# Designing a minibinder against a DUF234 domain-containing protein

The target is a DUF234 domain-containing protein from Eubacteriales.

Target sequence: MWELNAKGRLPFCFDKVGRWWNNNTEIDLVAYDSTGQDILFGECKYTKEPMDIDIFYTLLEKKKAVIWNKDNRRESFIFFSINGYTERMKALAAVRNDILLCEQTL

Starting binder sequence: NKEIKKLIKLLKKLEKLKAKLKKKGGSKRTISIAKAIIFLLRKAIRDAEKNPDDDDVKREVKFFIRLGKSIIKFLSKKLAQ

Predicted structure:
């Protein structure tokens, strides 16, 4: 069975979506509203290990290279993991309202 | 490849559902979900075409076949409302 951790709670409307990279880093998903202040950063993990909080903190560092409305933007984060999330990752997402975990039950 | 064809079929169906929702005045949030999944499906297709034997790519493909089916069901429900 498949479901999103925060069902239907993508925080905004966006009209631009793509992968982002430079010489040093890459982000699987960057989406934003070109006329607004909202940006969404996303990472996918397709390995057998559950996704842990390190991917979020790594993404926090990587997003600094994304130059768009940097001083006046609202950031949200979405994660996709085939083998779920560690308890630490779930706990982090439970206390933050800017993290969306996409869950799939097999 | 059979799995790539399945992903392409799901992608085309998602694009049609997104267009119908947009025409019907579906919520911008629902349309944004569709846009993100369409993007990830396109990426999965490209990855599978480039590196079909990579174990992570195989898992990516399997994941998005399942997600694509789930999102189609979700969008179809929204369209019926």
């Amino acid at each position: 069975m498949w479901e999103l951790n925060a069902k239907g709670r993508l925080p905004f409307c966006f009209d631009k979506v793509g992968r982002w990279w430079n010489n040093n880093t890459e982000i699987d998903l960057v989406a934003y509203d070109s006329t607004g202040q909202d940006i969404l950063f996303g990472e996918c993990k397709y390995t057998k290990e559950p996704m842990d909080i390190d991917i979020f903190y790594t993404l926090l560092e990587k997003k600094k290279a994304v130059i768009w409305n940097k001083d006046n933007r609202r950031e949200s984060f979405i994660f996709f993991s085939i083998n779920g999330y560690t308890e630490r990752m779930k706990a982090l997402a439970a206390v933050r309202n800017d993290i969306l975990l996409c869950e799939q039950t097999l | 490849n059979k799995e790539i064809k399945k992903l392409i079929k799901l992608l085309k169906k998602l694009e049609k559902l997104k267009a119908k929702l947009k025409k019907k005045g579906g919520s911008k949030r629902t349309i944004s979900i569709a846009k993100a999944i369409i993007f990830l499906l396109r990426k999965a297709i490209r990855d599978a075409e480039k590196n079909p034997d990579d174990d992570d790519v195989k898992r990516e493909v399997k994941f998005f076949i399942r997600l694509g089916k789930s999102i189609i069901k979700f969008l179809s429900k929204k369209l019926a409302q």

All structures and binding effects described here are computed predictions, not measurements.

1. In the starting binder, the first reference, R42 on helix 2 has no steady contact and L67 on helix 3 rests against target W2 and F80. What do the mutations R42E and L67V do? Result: They are predicted to be harmless but bring no gain, so the reference stays. E42 also lacks a steady partner, V67 meets target W2 and Q104, and binder I37 reaches target W2, perhaps offsetting valine's smaller size.

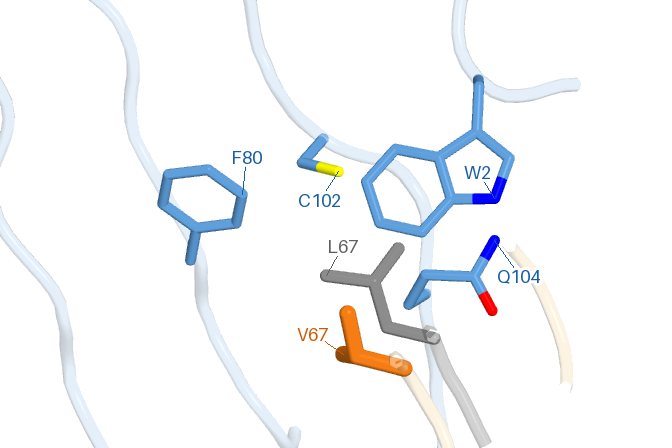
L67V is shown by target W2, F80 and Q104, with the old side chain gray, the new one orange and target residues blue. In every panel, a dashed line is a polar contact in that particular model; the description keeps to bonds found in a majority of the models.

2. Binder R29 on helix 2 hydrogen-bonds to the target's L10 backbone, near its like-charged R9. F63 on helix 3 contacts target Y46, F80 and I82. How do R29W and F63L fare? Result: The pair is predicted to be very harmful and is dropped. No reliable binding position emerges, so contacts cannot explain why.

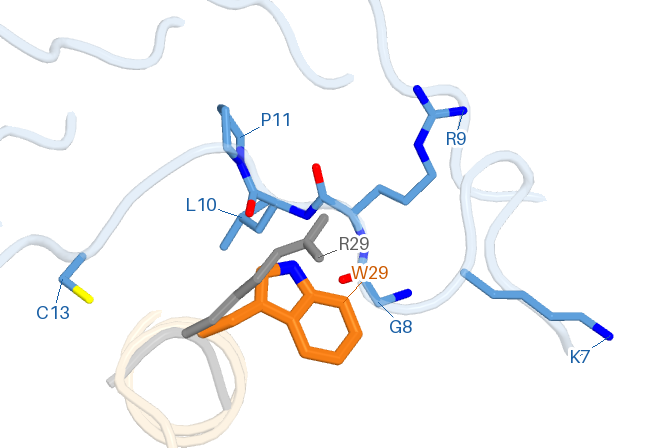
R29W is laid onto the earlier design's pose, near target R9 and L10.

3. On binder helix 2, K28 touches target C13 and L40 touches target F80. E60 on helix 3 lies against target Y46. What follows from K28R, L40M and E60G? Result: This set is predicted to be helpful and enters the reference. R28 adds a salt bridge to target D33, M40 spans target L29, C44 and F80, and G60 only grazes target I82. Binder D47 now hydrogen-bonds to target Y46. Flexible methionine may fit the hydrophobic patch better, though no mutation is tested alone.

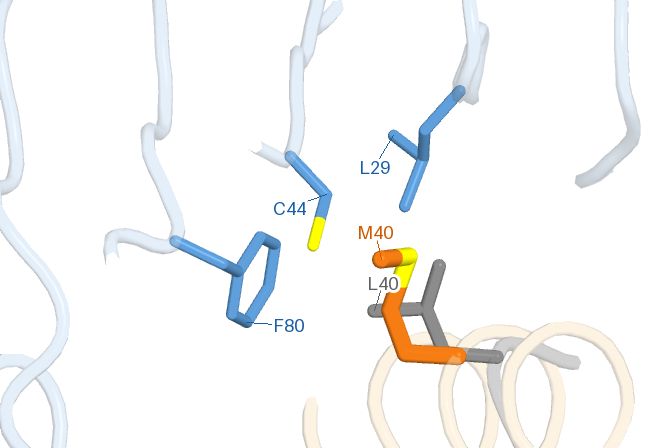
L40M is shown with target L29, C44 and F80.

4. On binder helix 2, S32 hydrogen-bonds to the backbone of target F14 and I37 contacts target W2. R66 on helix 3 brushes target Q104. What happens with S32D, I37S and R66K? Result: Predicted to be very harmful, they are discarded. The pose is uncertain, but aspartate cannot donate a hydrogen bond as serine can, and S37 offers less hydrophobic surface; either could matter.

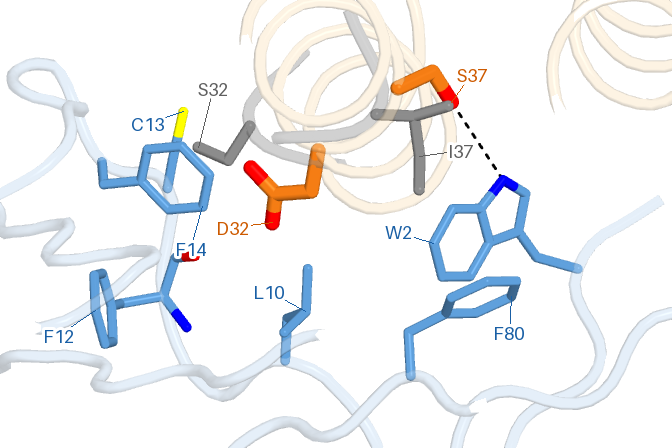
S32D and I37S appear near target F14 and W2.

5. Binder A36 on helix 2 grazes target F14, while F63 on helix 3 now meets target I82 and Q104. What is the effect of A36V and F63Q? Result: The reference stands, as the pair is predicted to be harmful. V36 sits against target F14 and Q63 keeps target I82, but binder D47 loses its hydrogen bond to target Y46. That loss, or a polar side chain replacing the ring, may outweigh the added packing.

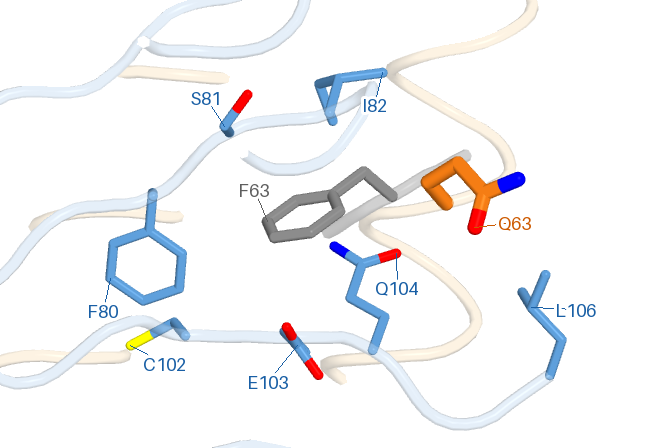
F63Q is drawn beside target I82 and Q104.

6. On binder helix 3, G60 scarcely reaches target I82 and I71 contacts target W2. What do G60M and I71Y bring? Result: They are predicted to be harmful and are not kept. M60 reaches target Y46, but Y71 has no steady partner and binder F64 leaves target C44. The lost hydrophobic packing is a plausible cause.

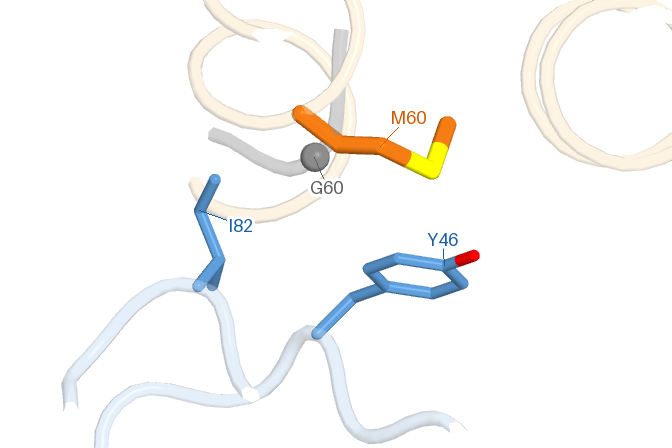
G60M is shown with target Y46 and I82.

7. Binder M40 on helix 2 covers target L29, C44 and F80. On helix 3, F63 meets target I82 and Q104, and R66 brushes the latter. How does a trial of M40I, F63L and R66K turn out? Result: It is predicted to be very harmful, leaving the reference unchanged. I40 misses target F80, L63 touches target I82 and L106, and K66 makes only glancing contacts. Shorter, branched isoleucine may lack the needed reach, although the lost ring at binder position 63 could also contribute.

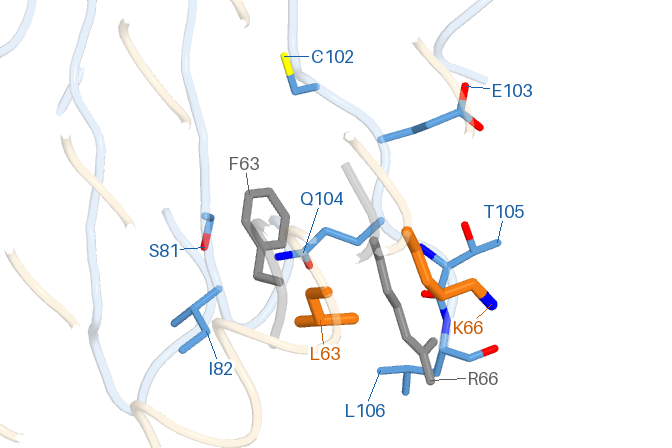
F63L and R66K appear with target I82, Q104, T105 and L106.

8. On binder helix 2, K35 skims target F14, D15 and V17, and M40 covers target L29, C44 and F80. What about K35A with M40F? Result: This pair is predicted to be harmful and is set aside. A35 makes little contact, while F40 trades target F80 for W2. A rigid ring may follow this surface less well than methionine.

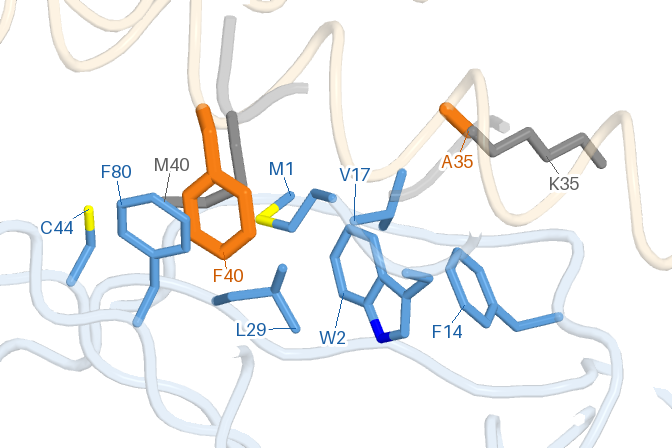
M40F and K35A are drawn with target W2, F14, L29, C44 and F80.

9. On binder helix 2, S32 rests against target F14 and hydrogen-bonds to its backbone, while K43 contacts target D28. What do S32M and K43R do? Result: They are predicted to be very helpful and define a new reference. The binder shifts, placing M32 against target A31, Y32, D33, D38, I39 and L40, while R43 only brushes target D28 and Y46. Binder R29 hydrogen-bonds to target S76, I33 meets target L100, and K35 forms a salt bridge with target D15. The long nonpolar side chain of M32 may anchor this placement.

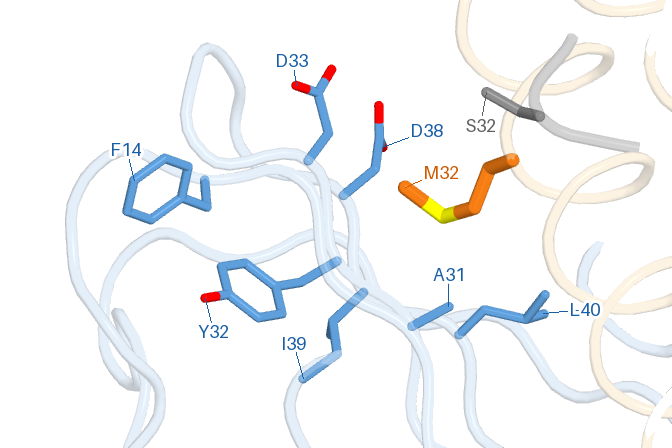
S32M is shown among target F14, A31, Y32, D38 and L40.

10. Binder M32 on helix 2 lies against target A31 to D33 and D38 to L40, whereas loop residue N51 has no steady contact. What comes of M32S and N51D? Result: The combination is predicted to be very harmful and is rejected. S32 returns to the target's F14 backbone, the pose shifts, and the new contacts of binder R29, I33 and K35 disappear. Since R43 remains and D51 finds no partner, losing methionine is the likelier cause.

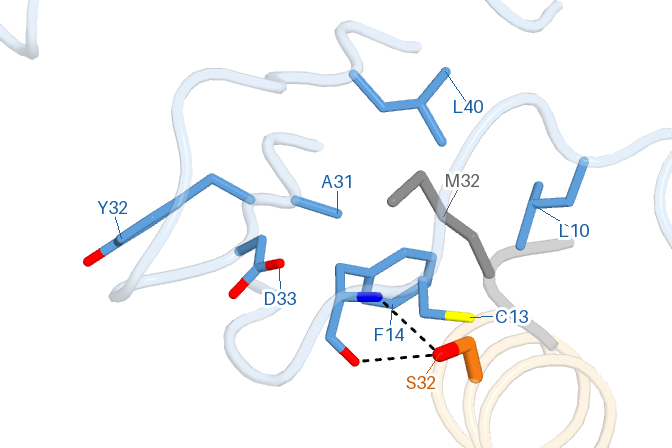
M32S appears with target F14, A31, Y32 and L40.

11. On binder helix 2, M32 occupies that same patch and I37 now touches target F80. How do M32N and I37F compare? Result: They are predicted to be very harmful, so neither is retained. No dependable pose is found. Asparagine may be too short and polar to replace methionine, but the bulkier F37 could share the blame.

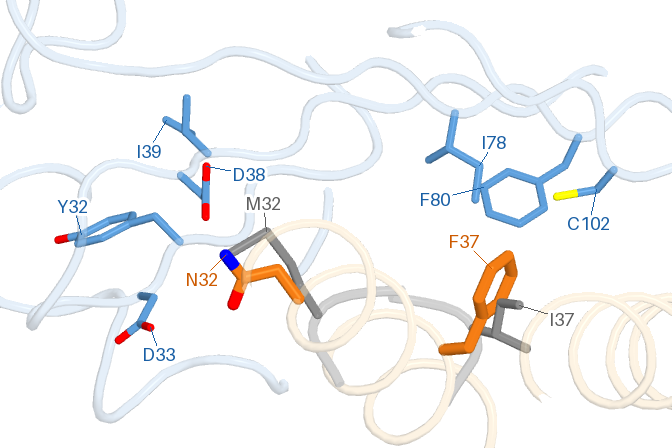
M32N and I37F are shown near target Y32, D38 and F80.

12. Binder R59 on helix 3 contacts target I82, while the binder's N51 (loop) and L79 (helix 3) lack steady partners. What happens with N51H, R59I and L79I? Result: The reference holds, because the set is predicted to be very harmful. I59 still meets target I82, and H51 and I79 remain unengaged. Elsewhere, binder D56, F63 and L67 lose packing with target Y46, C102 and E103, respectively. The mutated residues' own contacts do not explain the drop.

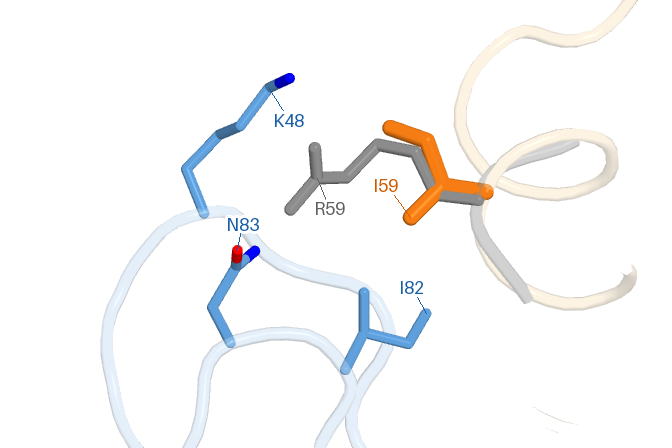
R59I is drawn with target K48, I82 and N83.

13. On binder helix 2, K35 forms a salt bridge with target D15 and I37 rests on target F80. What do K35H and I37Y change? Result: Together they are predicted to be very harmful and go no further. H35 only grazes target A31, and Y37 has no steady contact. Giving up both a charge pair and hydrophobic packing, with little in return, probably accounts for this.

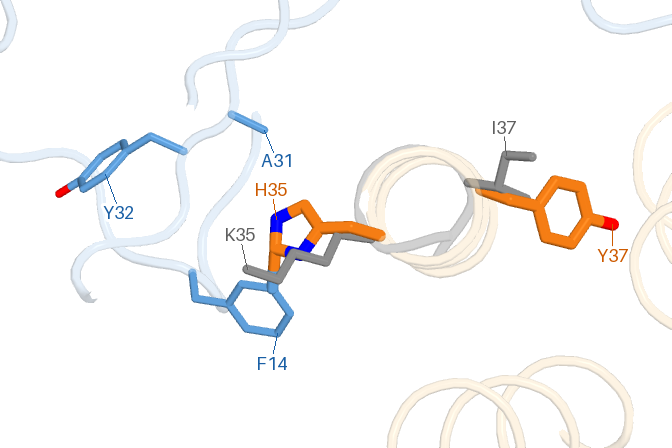
K35H and I37Y appear near target F14, A31 and Y32, with the old binder laid onto the new pose.

14. Binder K9 on helix 1 has no steady contact, F39 on helix 2 covers target M1, V17, G18 and L29, and L67 on helix 3 meets target F80, C102 and E103. What follows from K9R, F39G and L67V? Result: The trio is predicted to be very harmful and is dropped. The binder cannot be placed reliably. F39G is the main suspect, since glycine removes the ring and tends to destabilize helices. L67V is tolerated in trial 1, though in a different pose.

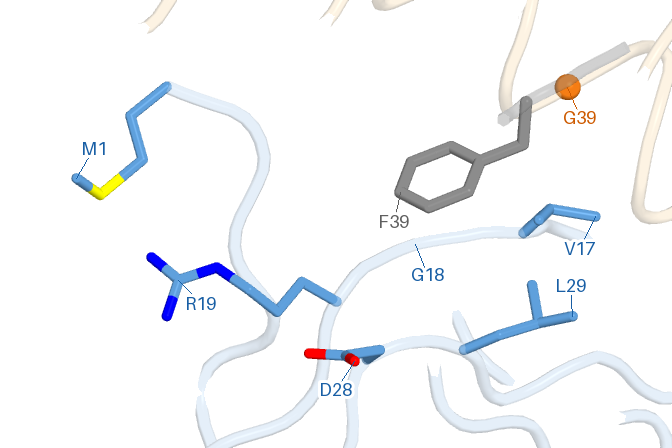
F39G is shown with target M1, V17, G18 and L29.

15. On binder helix 2, M32 contacts the patch around target Y32 and L40, and M40 spans target L29, C44 and F80. How do M32S and M40F fare? Result: Both methionines stay, as the pair is predicted to be very harmful. The pose shifts, S32 returns to target F14, and F40 misses target F80. This echoes trials 8 and 10, suggesting that methionine's reach and flexibility matter at both sites.

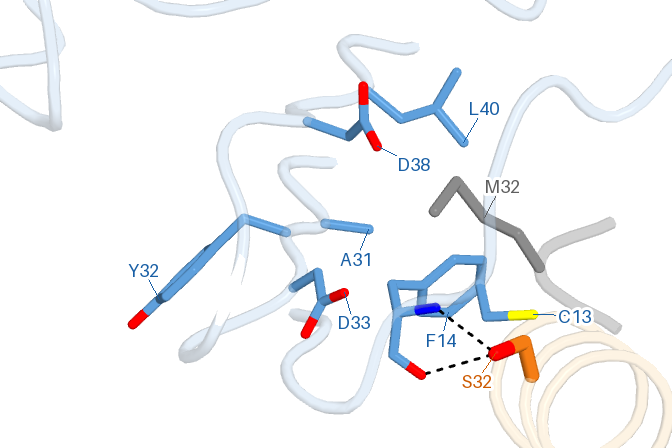
M32S is drawn beside target F14, Y32, D33 and L40.

16. On binder helix 2, R28 and K35 form salt bridges with target D33 and D15, respectively. What is the effect of R28L and K35V? Result: They are predicted to be helpful and join the reference. In a shifted pose, L28 nestles against target F12, F14, D38 and R74, and V35 against target F14 and V17. On binder helix 1, K22 reaches target P11 and K23 forms a backbone hydrogen bond with target A6. Burying nonpolar surface around target F14 may more than repay the lost salt bridges.

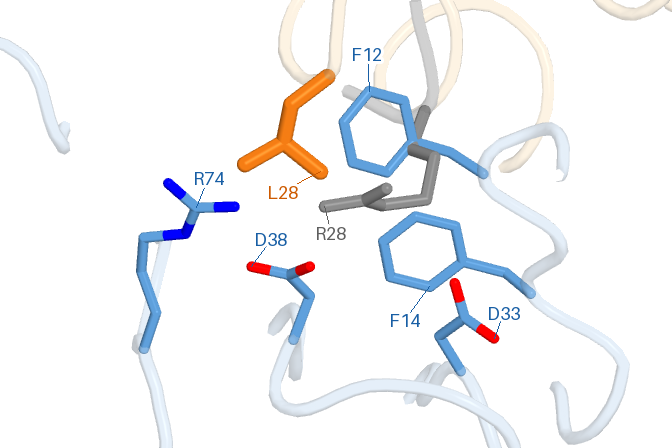
R28L is shown with target F12, F14, D33, D38 and R74.

The best design overall comes from trial 16 and is predicted to bind far better than the start. Its net mutations are K28L, S32M, K35V, L40M, K43R and E60G.

Final binder sequence: NKEIKKLIKLLKKLEKLKAKLKKKGGSLRTIMIAVAIIFMLRRAIRDAEKNPDDDDVKRGVKFFIRLGKSIIKFLSKKLAQ

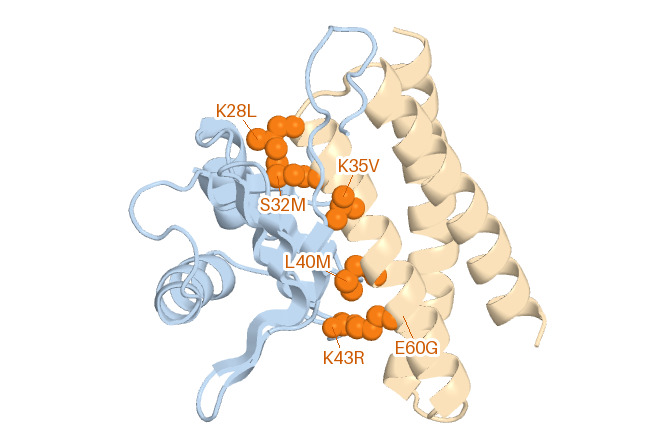
The final complex shows the target in pale blue and the binder in pale orange, with side chains that differ from the start as orange spheres.

The predictions favor a binder whose helix 2 presents a mostly hydrophobic face: aliphatic L28 and V35 around target F14, flexible M32 against target F14, L40 and S76, aromatic F39 over target V17, G18 and L29, and M40 on target C44 and F80. Helix 3 extends this face with F63 on target I82, and F64 and L67 on target F80. A salt bridge from binder R43 to target D28 accompanies the packing. The predictions disfavor short polar residues at binder position 32, glycine at 39, isoleucine or phenylalanine at 40, serine or aromatic rings at 37, and loss of the ring at 63. Each preference is inferred from mutations made in combination.